# Mutating an antibody Fv against UPF0292 protein PH1700

The target is UPF0292 protein PH1700 from Pyrococcus horikoshii: MYLENYKRFEAIIDKLREFEGAIIVEGARDEASLRKLGVRAEIIKLSRLPLPEVALIASEYDEVMILTDLDRKGEELARKLAWYLEGYGCKVDTETRRELKMIAKKDIKGIEDLYSLYLRVSLRFWPPEEGI

The starting Fv, with its heavy chain (HC) and light chain (LC) each numbered sequentially: VH: EVQLVQSGAEVKKPGSSVKVSCKASGGTFSWHAISWVRQAPGQGLEWMGVIFPIYGRINYAQKFQGRVTITADESTSTAYMELSSLRSEDTAVYYCARLSLKGAKFDYWGQGTLVTVSS VL: NFMLTQPHSVSESPGKTVTISCTRSSGSIGDRFVQWYQQRPGSAPTTVIYEDSKRPSGVPDRFSGSIDSSSNSASLTISGLKTEDEADYYCQSFNSGEKAAVFGGGTKLTVL

The predicted pose of the binder on its target:
């Protein structure tokens, strides 16, 4: 990961930690990863419920961030959820997922690995390594 | 069968207000967002705003902020759109449209309400 | 904030194929689903395409939708044109920044 992408990655982590709305993720491993990062927002996991009903539950919040997996299926889920949430009048953040995909897709496929990527990246870009 | 039935055509003077109703029959009213869309004569479709009755959530297009009020009455399954400070360019057909729960579309539209603003 | 631009009118003969474009002025066309609506004179719009390329029940398979990321546009394609297809067609997407649905300017299809 390039230095420029590291700074953008840190900005994303800070944004996640400060987010006060609801975050939609695919599963419990994603939730666990975000909690380890210090995310305090409400986390709503996809379930057996139809997507309109998941969006309905999340729409209790004025702002919803969608953090589905960084693959094609996760993108389709994000676009469907965004439609329902925006139709319900919510502000929907799909940009955070798109930014993660741009800078971290080669490193991770989903949010469940975000904490471990954070640890690896933080160690790499910490103060200059001691000697060779 | 779901139907959206709107109030009848209205003729208004500049500076007045109009309130258009949209009564839903069939289905569950509170669970469906209702959008309002207008169409001036010979012009395209223009989105005005949305109400989501179950949470009382309302959102307006920037262009209409301050002039439009969208409300709902769950007991009568009726949404309302009120446009104030009417001008001649507000002459249009006003539609209500229901958000589908079966894909990204508006699945039911009202028949339209012609509002004519003339001096 | 973005606009969806459509050609003002298109025409083609019965039995032929027509394509109506819908170009997004800023941001990616792929950010949100694109819907297509048909409107006949004096009638409310009806959906012919949703979620970029899906057809509602009852819409013939000669109607198709597609997305082209390179031109930042959506397209409605109608093959085997019939005189009953003569209508106005609108694309629609969603502007997340404005929390607003956005319609294209509309295209009048004439079937000669």
């Amino acid at each position: 990961m390039y230095l420029e992408n590291y700074k953008r990655f840190e900005a994303i982590i800070d944004k996640l930690r400060e987010f006060e709305g609801a975050i939609i993720v695919e599963g419990a491993r994603d939730e666990a990863s975000l909690r380890k990062l210090g995310v305090r927002a409400e986390i709503i996991k996809l379930s057996r419920l139809p997507l309109p009903e998941v969006a309905l539950i999340a729409s209790e919040y004025d702002e919803v961030m969608i953090l589905t997996d960084l693959d094609r299926k996760g993108e389709e889920l994000a676009r469907k959820l965004a439609w329902y949430l925006e139709g319900y009048g919510c502000k929907v953040d799909t940009e955070t997922r798109r930014e993660l995909k741009m800078i971290a897709k080669k490193d991770i496929k989903g949010i469940e690995d975000l904490y471990s990527l954070y640890l690896r990246v933080s160690l790499r870009f910490w103060p200059p390594e001691e000697g060779i | 069968e779901v139907q959206l039935v709107q109030s009848g055509a209205e003729v208004k003077k500049p500076g007045s207000s109009v309130k258009v109703s949209c009564k839903a029959s069939g289905g569950t009213f509170s669970w469906h967002a209702i959008s309002w869309v207008r169409q001036a004569p010979g012009q395209g479709l223009e989105w005005m705003g949305v109400i989501f009755p179950i949470y009382g959530r309302i959102n307006y297009a920037q262009k209409f902020q301050g002039r439009v009020t969208i409300t709902a009455d769950e007991s009568t399954s009726t949404a309302y759109m009120e446009l104030s400070s009417l001008r001649s360019e507000d002459t249009a057909v006003y539609y209500c449209a229901r958000l589908s729960l079966k894909g990204a579309k508006f699945d039911y539209w009202g028949q339209g309400t012609l509002v004519t603003v003339s001096s | 904030n973005f606009m969806l631009t459509q050609p003002h009118s298109v025409s083609e003969s019965p039995g032929k194929t027509v394509t109506i474009s819908c170009t997004r002025s800023s941001g990616s066309i792929g950010d949100r689903f694109v819907q297509w609506y048909q409107q006949r004179p004096g009638s409310a719009p009806t959906t012919v395409i949703y979620e970029d390329s899906k057809r509602p029940s009852g819409v013939p398979d000669r109607f198709s939708g597609s997305i082209d990321s390179s031109s930042n546009s959506a397209s409605l394609t109608i093959s085997g044109l019939k005189t009953e297809d003569e209508a106005d067609y609108y694309c629609q997407s969603f502007n997340s920044g404005e929390k607003a649905a956005v319609f294209g300017g509309g295209t009048k299809l004439t079937v000669l």

Every structure and change in binding described here is a computed prediction, not a measurement.

## Design 1: HC Phe52Leu

HC Phe52, in CDR-H2, rests against target Leu56 and Tyr88. Provided leucine takes its place, the binder's hold on the target is predicted to tighten greatly.

The leucine keeps both contacts, and LC Gln35 now reaches target Trp83. A smaller hydrophobic side chain probably fits this patch more comfortably than the rigid ring, letting the Fv settle. The mutation is carried forward.

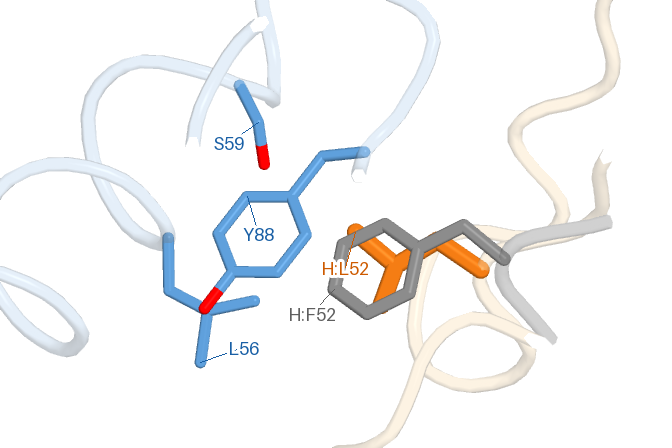
HC Phe52Leu beside target Leu56, Ser59 and Tyr88, with the old side chain gray, the new one orange and the target residues blue. In every panel, a dashed line is a polar contact in that particular model; the description keeps to bonds found in a majority of the models.

## Design 2: HC Ala33Met, Ala104Leu, Lys105Trp and LC Lys99Trp

HC Ala33 in CDR-H1 touches target Tyr88. In CDR-H3, HC Ala104 lies against target Trp83, which HC Lys105 only grazes. LC Lys99 in CDR-L3 meets target Lys91. The prediction for all four together: a much worse binder.

The Fv shifts. LC Trp99 hydrogen-bonds to the backbone of target Trp83 and Tyr84, HC Met33 and Leu104 contact those same residues, and HC Trp105 finds no lasting partner. HC Leu52 loses both its contacts. The added bulk likely forces a poorer arrangement, though no single mutation can be blamed. All four are dropped.

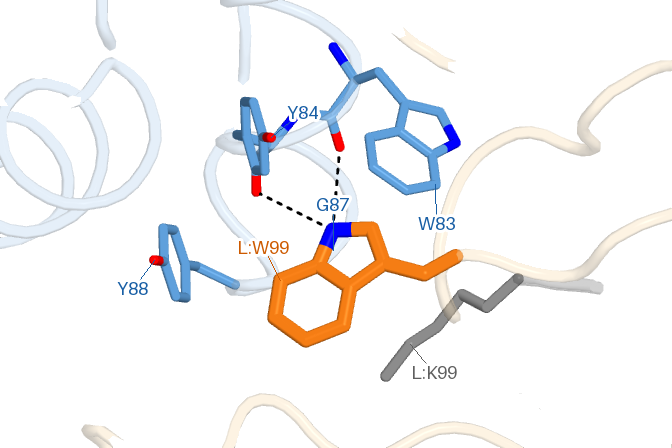
LC Lys99Trp near target Trp83, Tyr84, Gly87 and Tyr88, with the old binder superimposed on the new pose.

## Design 3: LC Phe33Leu

LC Phe33, in CDR-L1, lies along target Arg79 and Lys80. With leucine there, the predicted affinity stays about where it was.

Leucine keeps both contacts and adds target Trp83, while LC Glu51 forms a salt bridge with target Lys80. These additions bring no clear benefit; either side chain seems able to cover the hydrocarbon stems of the two basic residues. The best design so far keeps phenylalanine.

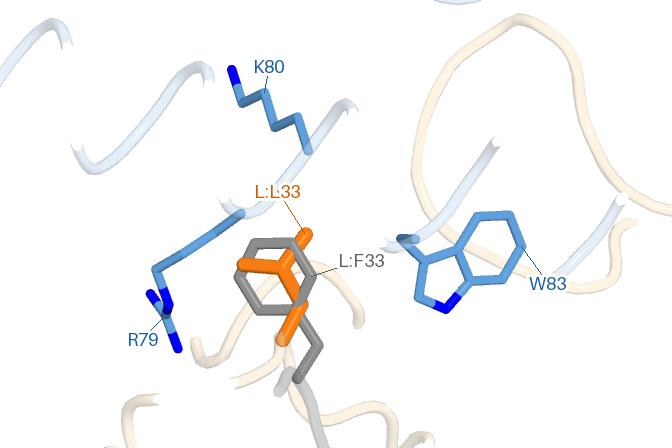
LC Phe33Leu beside target Arg79, Lys80 and Trp83.

## Design 4: HC Ala104Trp

HC Ala104, the small CDR-H3 residue against target Trp83, now changes alone. When introduced into this binder, tryptophan is predicted to impair binding severely.

The complex cannot be modelled reliably, so the new contacts are unknown. A plausible reading is that a space suited to a methyl group cannot take an indole. Alanine stays.

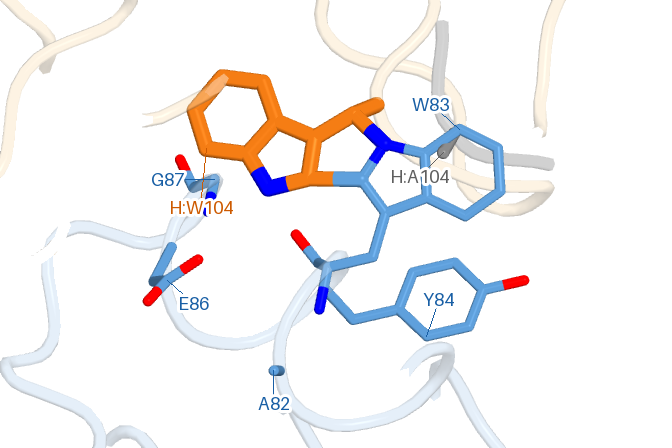
HC Ala104Trp with target Ala82, Trp83, Tyr84, Glu86 and Gly87.

## Design 5: HC Ser100Tyr

HC Ser100, in CDR-H3, only brushes target Tyr84. For this binder, tyrosine at that position is expected to hinder binding.

The ring makes no stable target contact, and neighbouring HC Leu99 loses target Trp83, Gly87 and Tyr88. Gains elsewhere do not compensate. The larger residue may distort the loop, which would explain why a marginal contact position matters. Serine is retained.

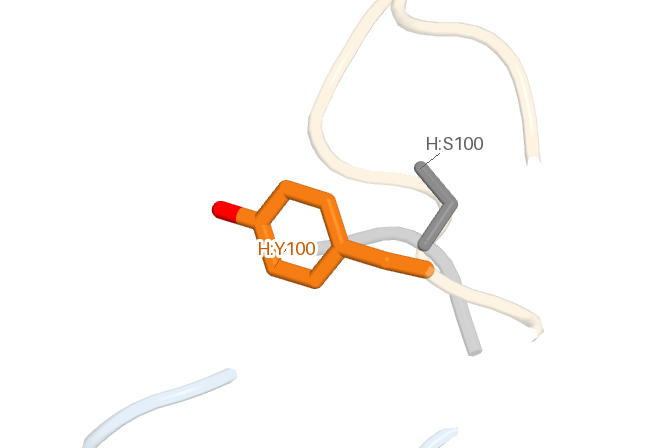
HC Ser100Tyr, with no target residue near enough to be drawn.

## Design 6: LC Arg32His

LC Arg32, in CDR-L1, touches target Ala82, forms a salt bridge with target Glu86 and hydrogen-bonds to target Thr94. Provided histidine is present instead, the binder's modelled hold loosens sharply.

Histidine manages a hydrogen bond to target Glu86, but the salt bridge and the other partners are gone, and new CDR-L3 contacts do not make up for them. Being shorter and mostly neutral, it probably cannot supply arginine's reach and charge. The mutation is discarded.

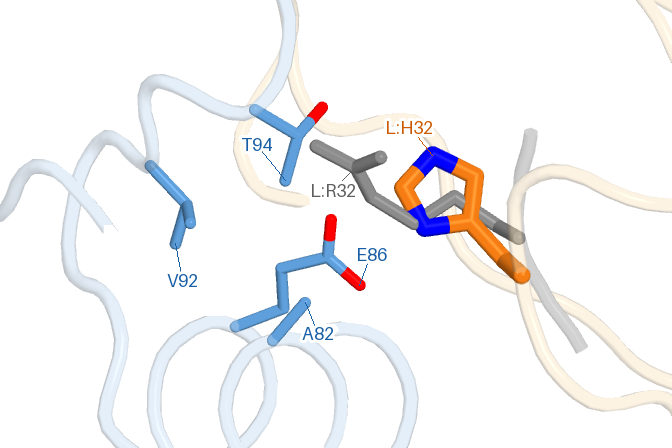
LC Arg32His among target Ala82, Glu86, Val92 and Thr94.

## Design 7: HC Ile54Leu, Ser100Lys, Leu101Tyr and LC Gly30Asn

HC Ile54 in CDR-H2 skims target Leu56. In CDR-H3, HC Ser100 grazes target Tyr84 and HC Leu101 sits on target Pro52. LC Gly30 in CDR-L1 hydrogen-bonds through its backbone to target Arg79. The computed result of this set: a worse binder.

HC Leu54 engages target Leu56, HC Tyr101 adds a hydrogen bond to target Glu53, and LC Asn30 keeps the backbone bond. However, HC Lys100 has no steady partner, and the backbone bond from HC Gly103 to target Tyr84 disappears. A disturbed CDR-H3 may outweigh the gains, though the mutations cannot be separated. None is kept.

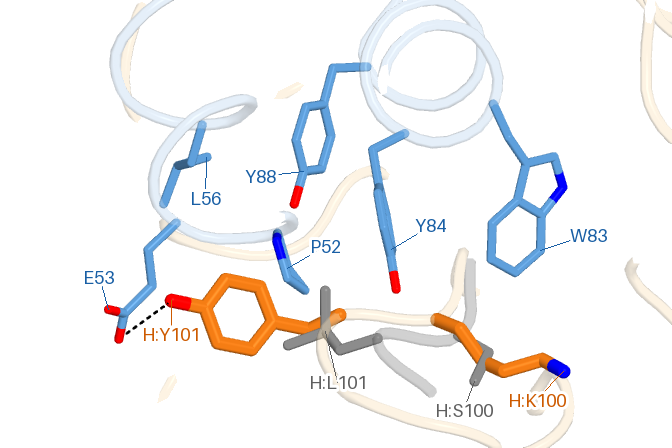
HC Leu101Tyr and Ser100Lys with target residues including Pro52, Glu53 and Tyr84.

## Design 8: HC Tyr55Val

HC Tyr55, in CDR-H2, leans on target Leu56 and Glu60. With valine in its place, the predicted affinity rises.

Valine touches only target Leu56, but HC Ile54 now joins it, HC Arg57 reaches target Tyr88, and the HC Leu101 backbone bonds to target Tyr84. HC Arg57 does lose a hydrogen bond to the target Glu60 backbone. Removing the ring seems to let nearby residues seat better. This becomes the best design so far.

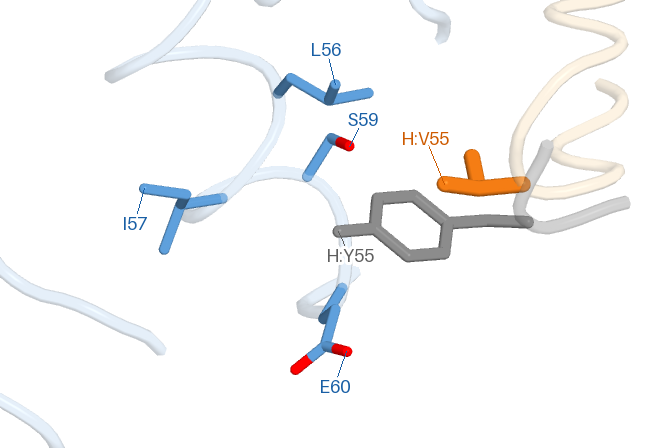
HC Tyr55Val near target Leu56, Ile57, Ser59 and Glu60.

## Design 9: LC Gly30Arg

LC Gly30 holds target Arg79 through a backbone hydrogen bond. When introduced here, arginine has essentially no effect on predicted binding.

That bond survives, presumably because it needs no particular side chain. The new positive charge sits near target Arg79, and LC Arg32 loses its own backbone bond to that residue; the contacts do not explain why this costs so little. Glycine stays.

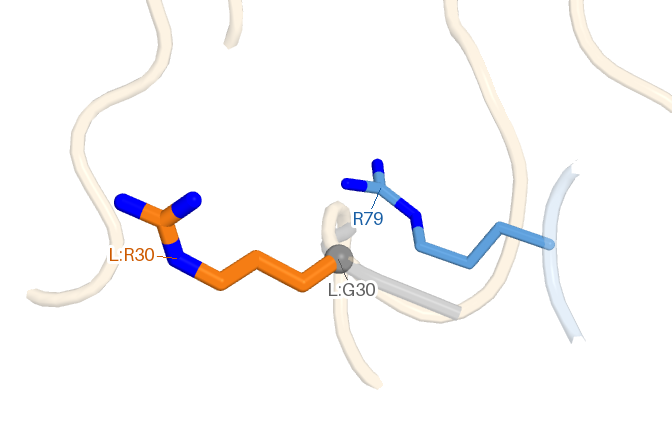
LC Gly30Arg next to target Arg79.

## Design 10: HC Ser100Glu and LC Phe33Met, Asp52Phe, Lys99Leu

HC Ser100 lightly touches target Trp83 and Tyr84, and LC Phe33 covers target Arg79 and Lys80. LC Asp52 in CDR-L2 forms a salt bridge with target Arg79, while LC Lys99 meets target Cys90 and Lys91. For this binder, the combination is predicted to hinder binding badly.

No trustworthy pose emerges. Losing the charge of LC Asp52 is one reasonable suspect, but it is not tested alone. The set is dropped.

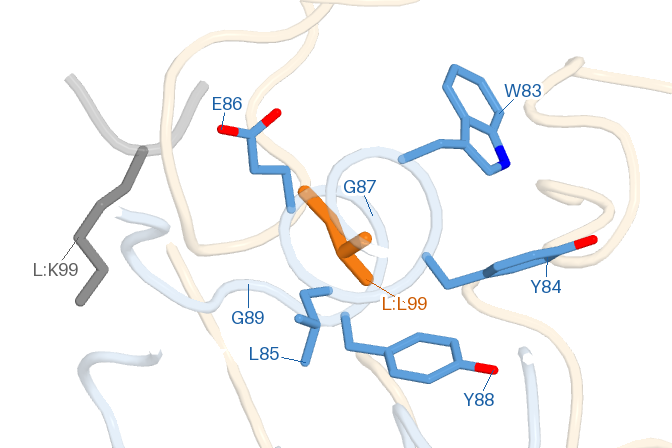
LC Lys99Leu with target Trp83 through Gly89, the variant overlaid on the earlier design's pose.

## Design 11: HC Lys102Trp, Lys105Val and LC Phe33Asp, Phe94Tyr

In CDR-H3, HC Lys102 and Lys105 just reach target Tyr84 and Trp83, respectively. LC Phe33 lies on target Arg79 and Lys80, and LC Phe94 in CDR-L3 on target Trp83, Glu86 and Gly87. Provided all four mutations are present, the binder's hold is expected to loosen greatly.

The placement is too uncertain to read contacts from. LC Asp33 might complement the basic target residues, but it gives up hydrophobic cover. That could contribute, as could any of the other changes. None is carried forward.

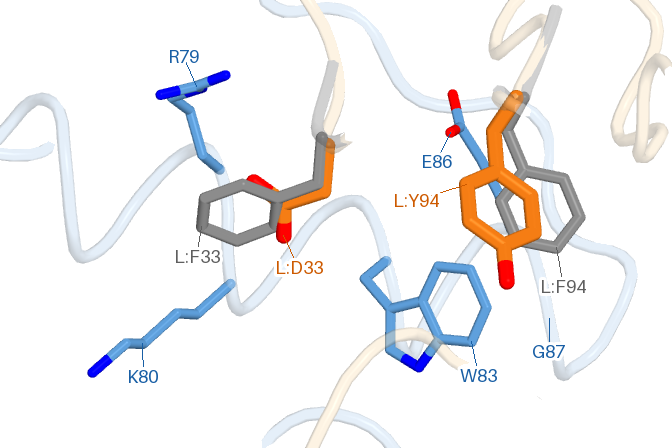
LC Phe94Tyr and Phe33Asp with target Arg79, Lys80, Trp83, Glu86 and Gly87, overlaid on the earlier design's pose.

## Design 12: HC Leu52Met, Arg57Leu and LC Asp31Lys, Ser96Lys

HC Leu52 contacts target Leu56 and Tyr88. HC Arg57, also in CDR-H2, pairs with target Asp62, bonds to the target Ser59 backbone and touches target Tyr88 and Cys90. LC Asp31 in CDR-L1 pairs with target Arg98 near target Glu95, and LC Ser96 in CDR-L3 skims target Glu86, Lys91 and Val92. The prediction for these four mutations: a far worse binder.

The model settles on no dependable pose. Leucine cannot make the polar bonds of HC Arg57, and LC Lys31 reverses a paired charge, so broken salt bridges are a plausible cause. The best design so far is unchanged.

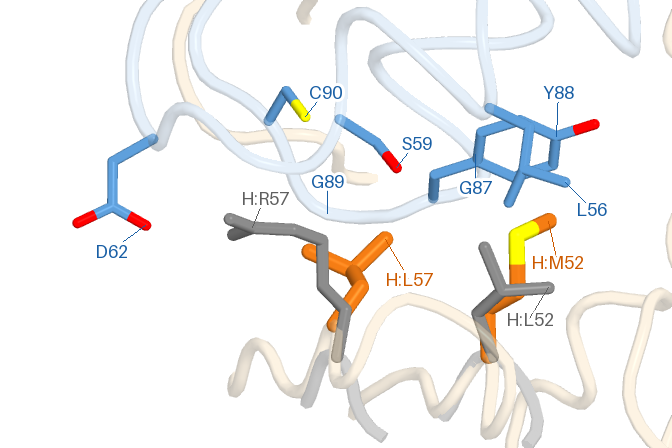
HC Arg57Leu and Leu52Met with target residues including Leu56, Ser59, Asp62 and Tyr88, overlaid on the earlier design's pose.

## Design 13: HC Leu99Met and LC Phe33Leu, Lys99Asn, Ala101Met

HC Leu99, in CDR-H3, rests on target Trp83, Gly87 and Tyr88. LC Phe33 covers target Arg79 and Lys80. In CDR-L3, LC Lys99 touches target Cys90 and Lys91, while LC Ala101 has no regular partner. With these mutations, the computed affinity rises.

HC Met99 extends its contacts to target Tyr84, and LC Met101 reaches target Trp83. LC Leu33 keeps the old contacts, LC Asn99 makes only glancing ones, and LC Glu51 again pairs with target Lys80. HC Ile54 and Leu101 lose contacts.

Flexible methionines may mould well around this aromatic stretch of helix. LC Phe33Leu was neutral alone, which points toward the other three mutations without singling one out. All four are carried forward.

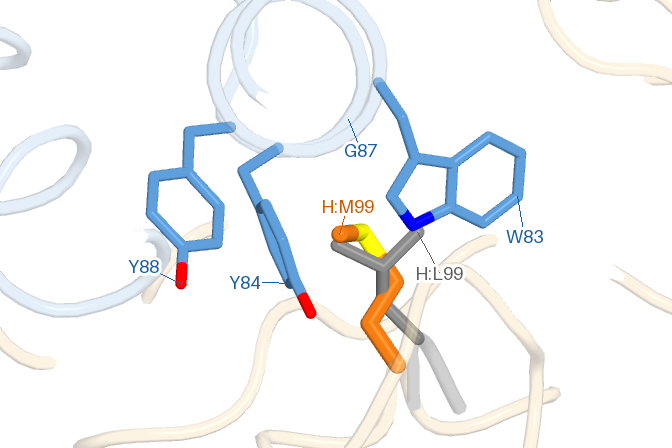
HC Leu99Met against target Trp83, Tyr84, Gly87 and Tyr88.

## Design 14: HC Leu52Asn

In the best design so far, HC Leu52 sits against target Tyr88. When introduced into this binder, asparagine is predicted to impair binding.

It still touches target Tyr88, but HC Arg57 loses that residue and its bond to the target Tyr61 backbone. Since asparagine is close to leucine in size, its polarity is the likelier problem. Leucine stays.

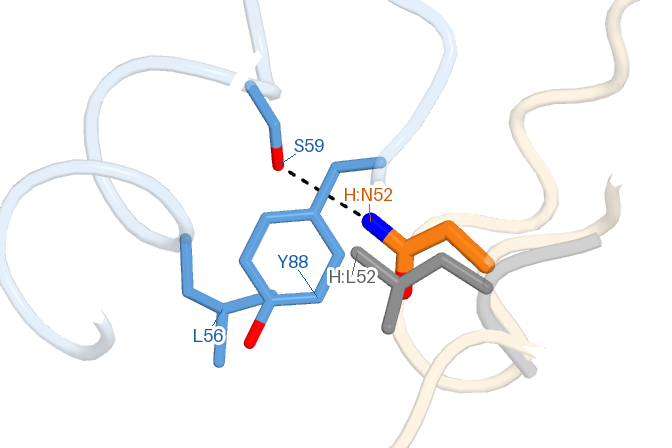
HC Leu52Asn beside target Leu56, Ser59 and Tyr88.

## The resulting sequence and what the target wants

Design 13 is the best overall, with a confidently modelled interface and far better predicted binding than the start. It carries HC Phe52Leu, Tyr55Val and Leu99Met, plus LC Phe33Leu, Lys99Asn and Ala101Met.

Its sequence is: VH: EVQLVQSGAEVKKPGSSVKVSCKASGGTFSWHAISWVRQAPGQGLEWMGVILPIVGRINYAQKFQGRVTITADESTSTAYMELSSLRSEDTAVYYCARMSLKGAKFDYWGQGTLVTVSS VL: NFMLTQPHSVSESPGKTVTISCTRSSGSIGDRLVQWYQQRPGSAPTTVIYEDSKRPSGVPDRFSGSIDSSSNSASLTISGLKTEDEADYYCQSFNSGENAMVFGGGTKLTVL

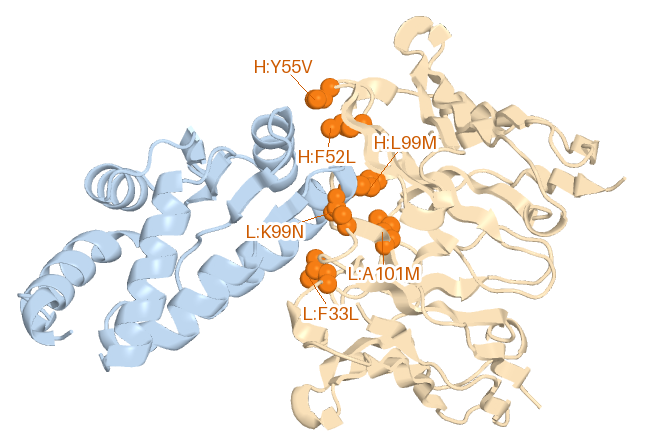
The whole final complex, with the target pale blue, the binder pale orange and side chains that differ from the start as orange spheres.

The predictions favor moderately sized aliphatic side chains against the helical surface around target Leu56, Trp83, Tyr84 and Tyr88. That means leucine over phenylalanine or asparagine at HC 52, and valine over tyrosine at HC 55. Methionines at HC 99 and LC 101 are favored as part of a group, while LC 33 accepts leucine or phenylalanine.

Around that core, they favor keeping the charge pairs: LC Arg32 with target Glu86, HC Arg57 with target Asp62, and LC Asp52 with target Arg79. The evidence is firmest for LC Arg32, the only one of these mutated alone.

They also favor keeping HC Ser100 and Ala104 small. The changes to avoid are large rings at those CDR-H3 positions, a polar residue at HC 52, and replacements that strip the charge from a salt bridge.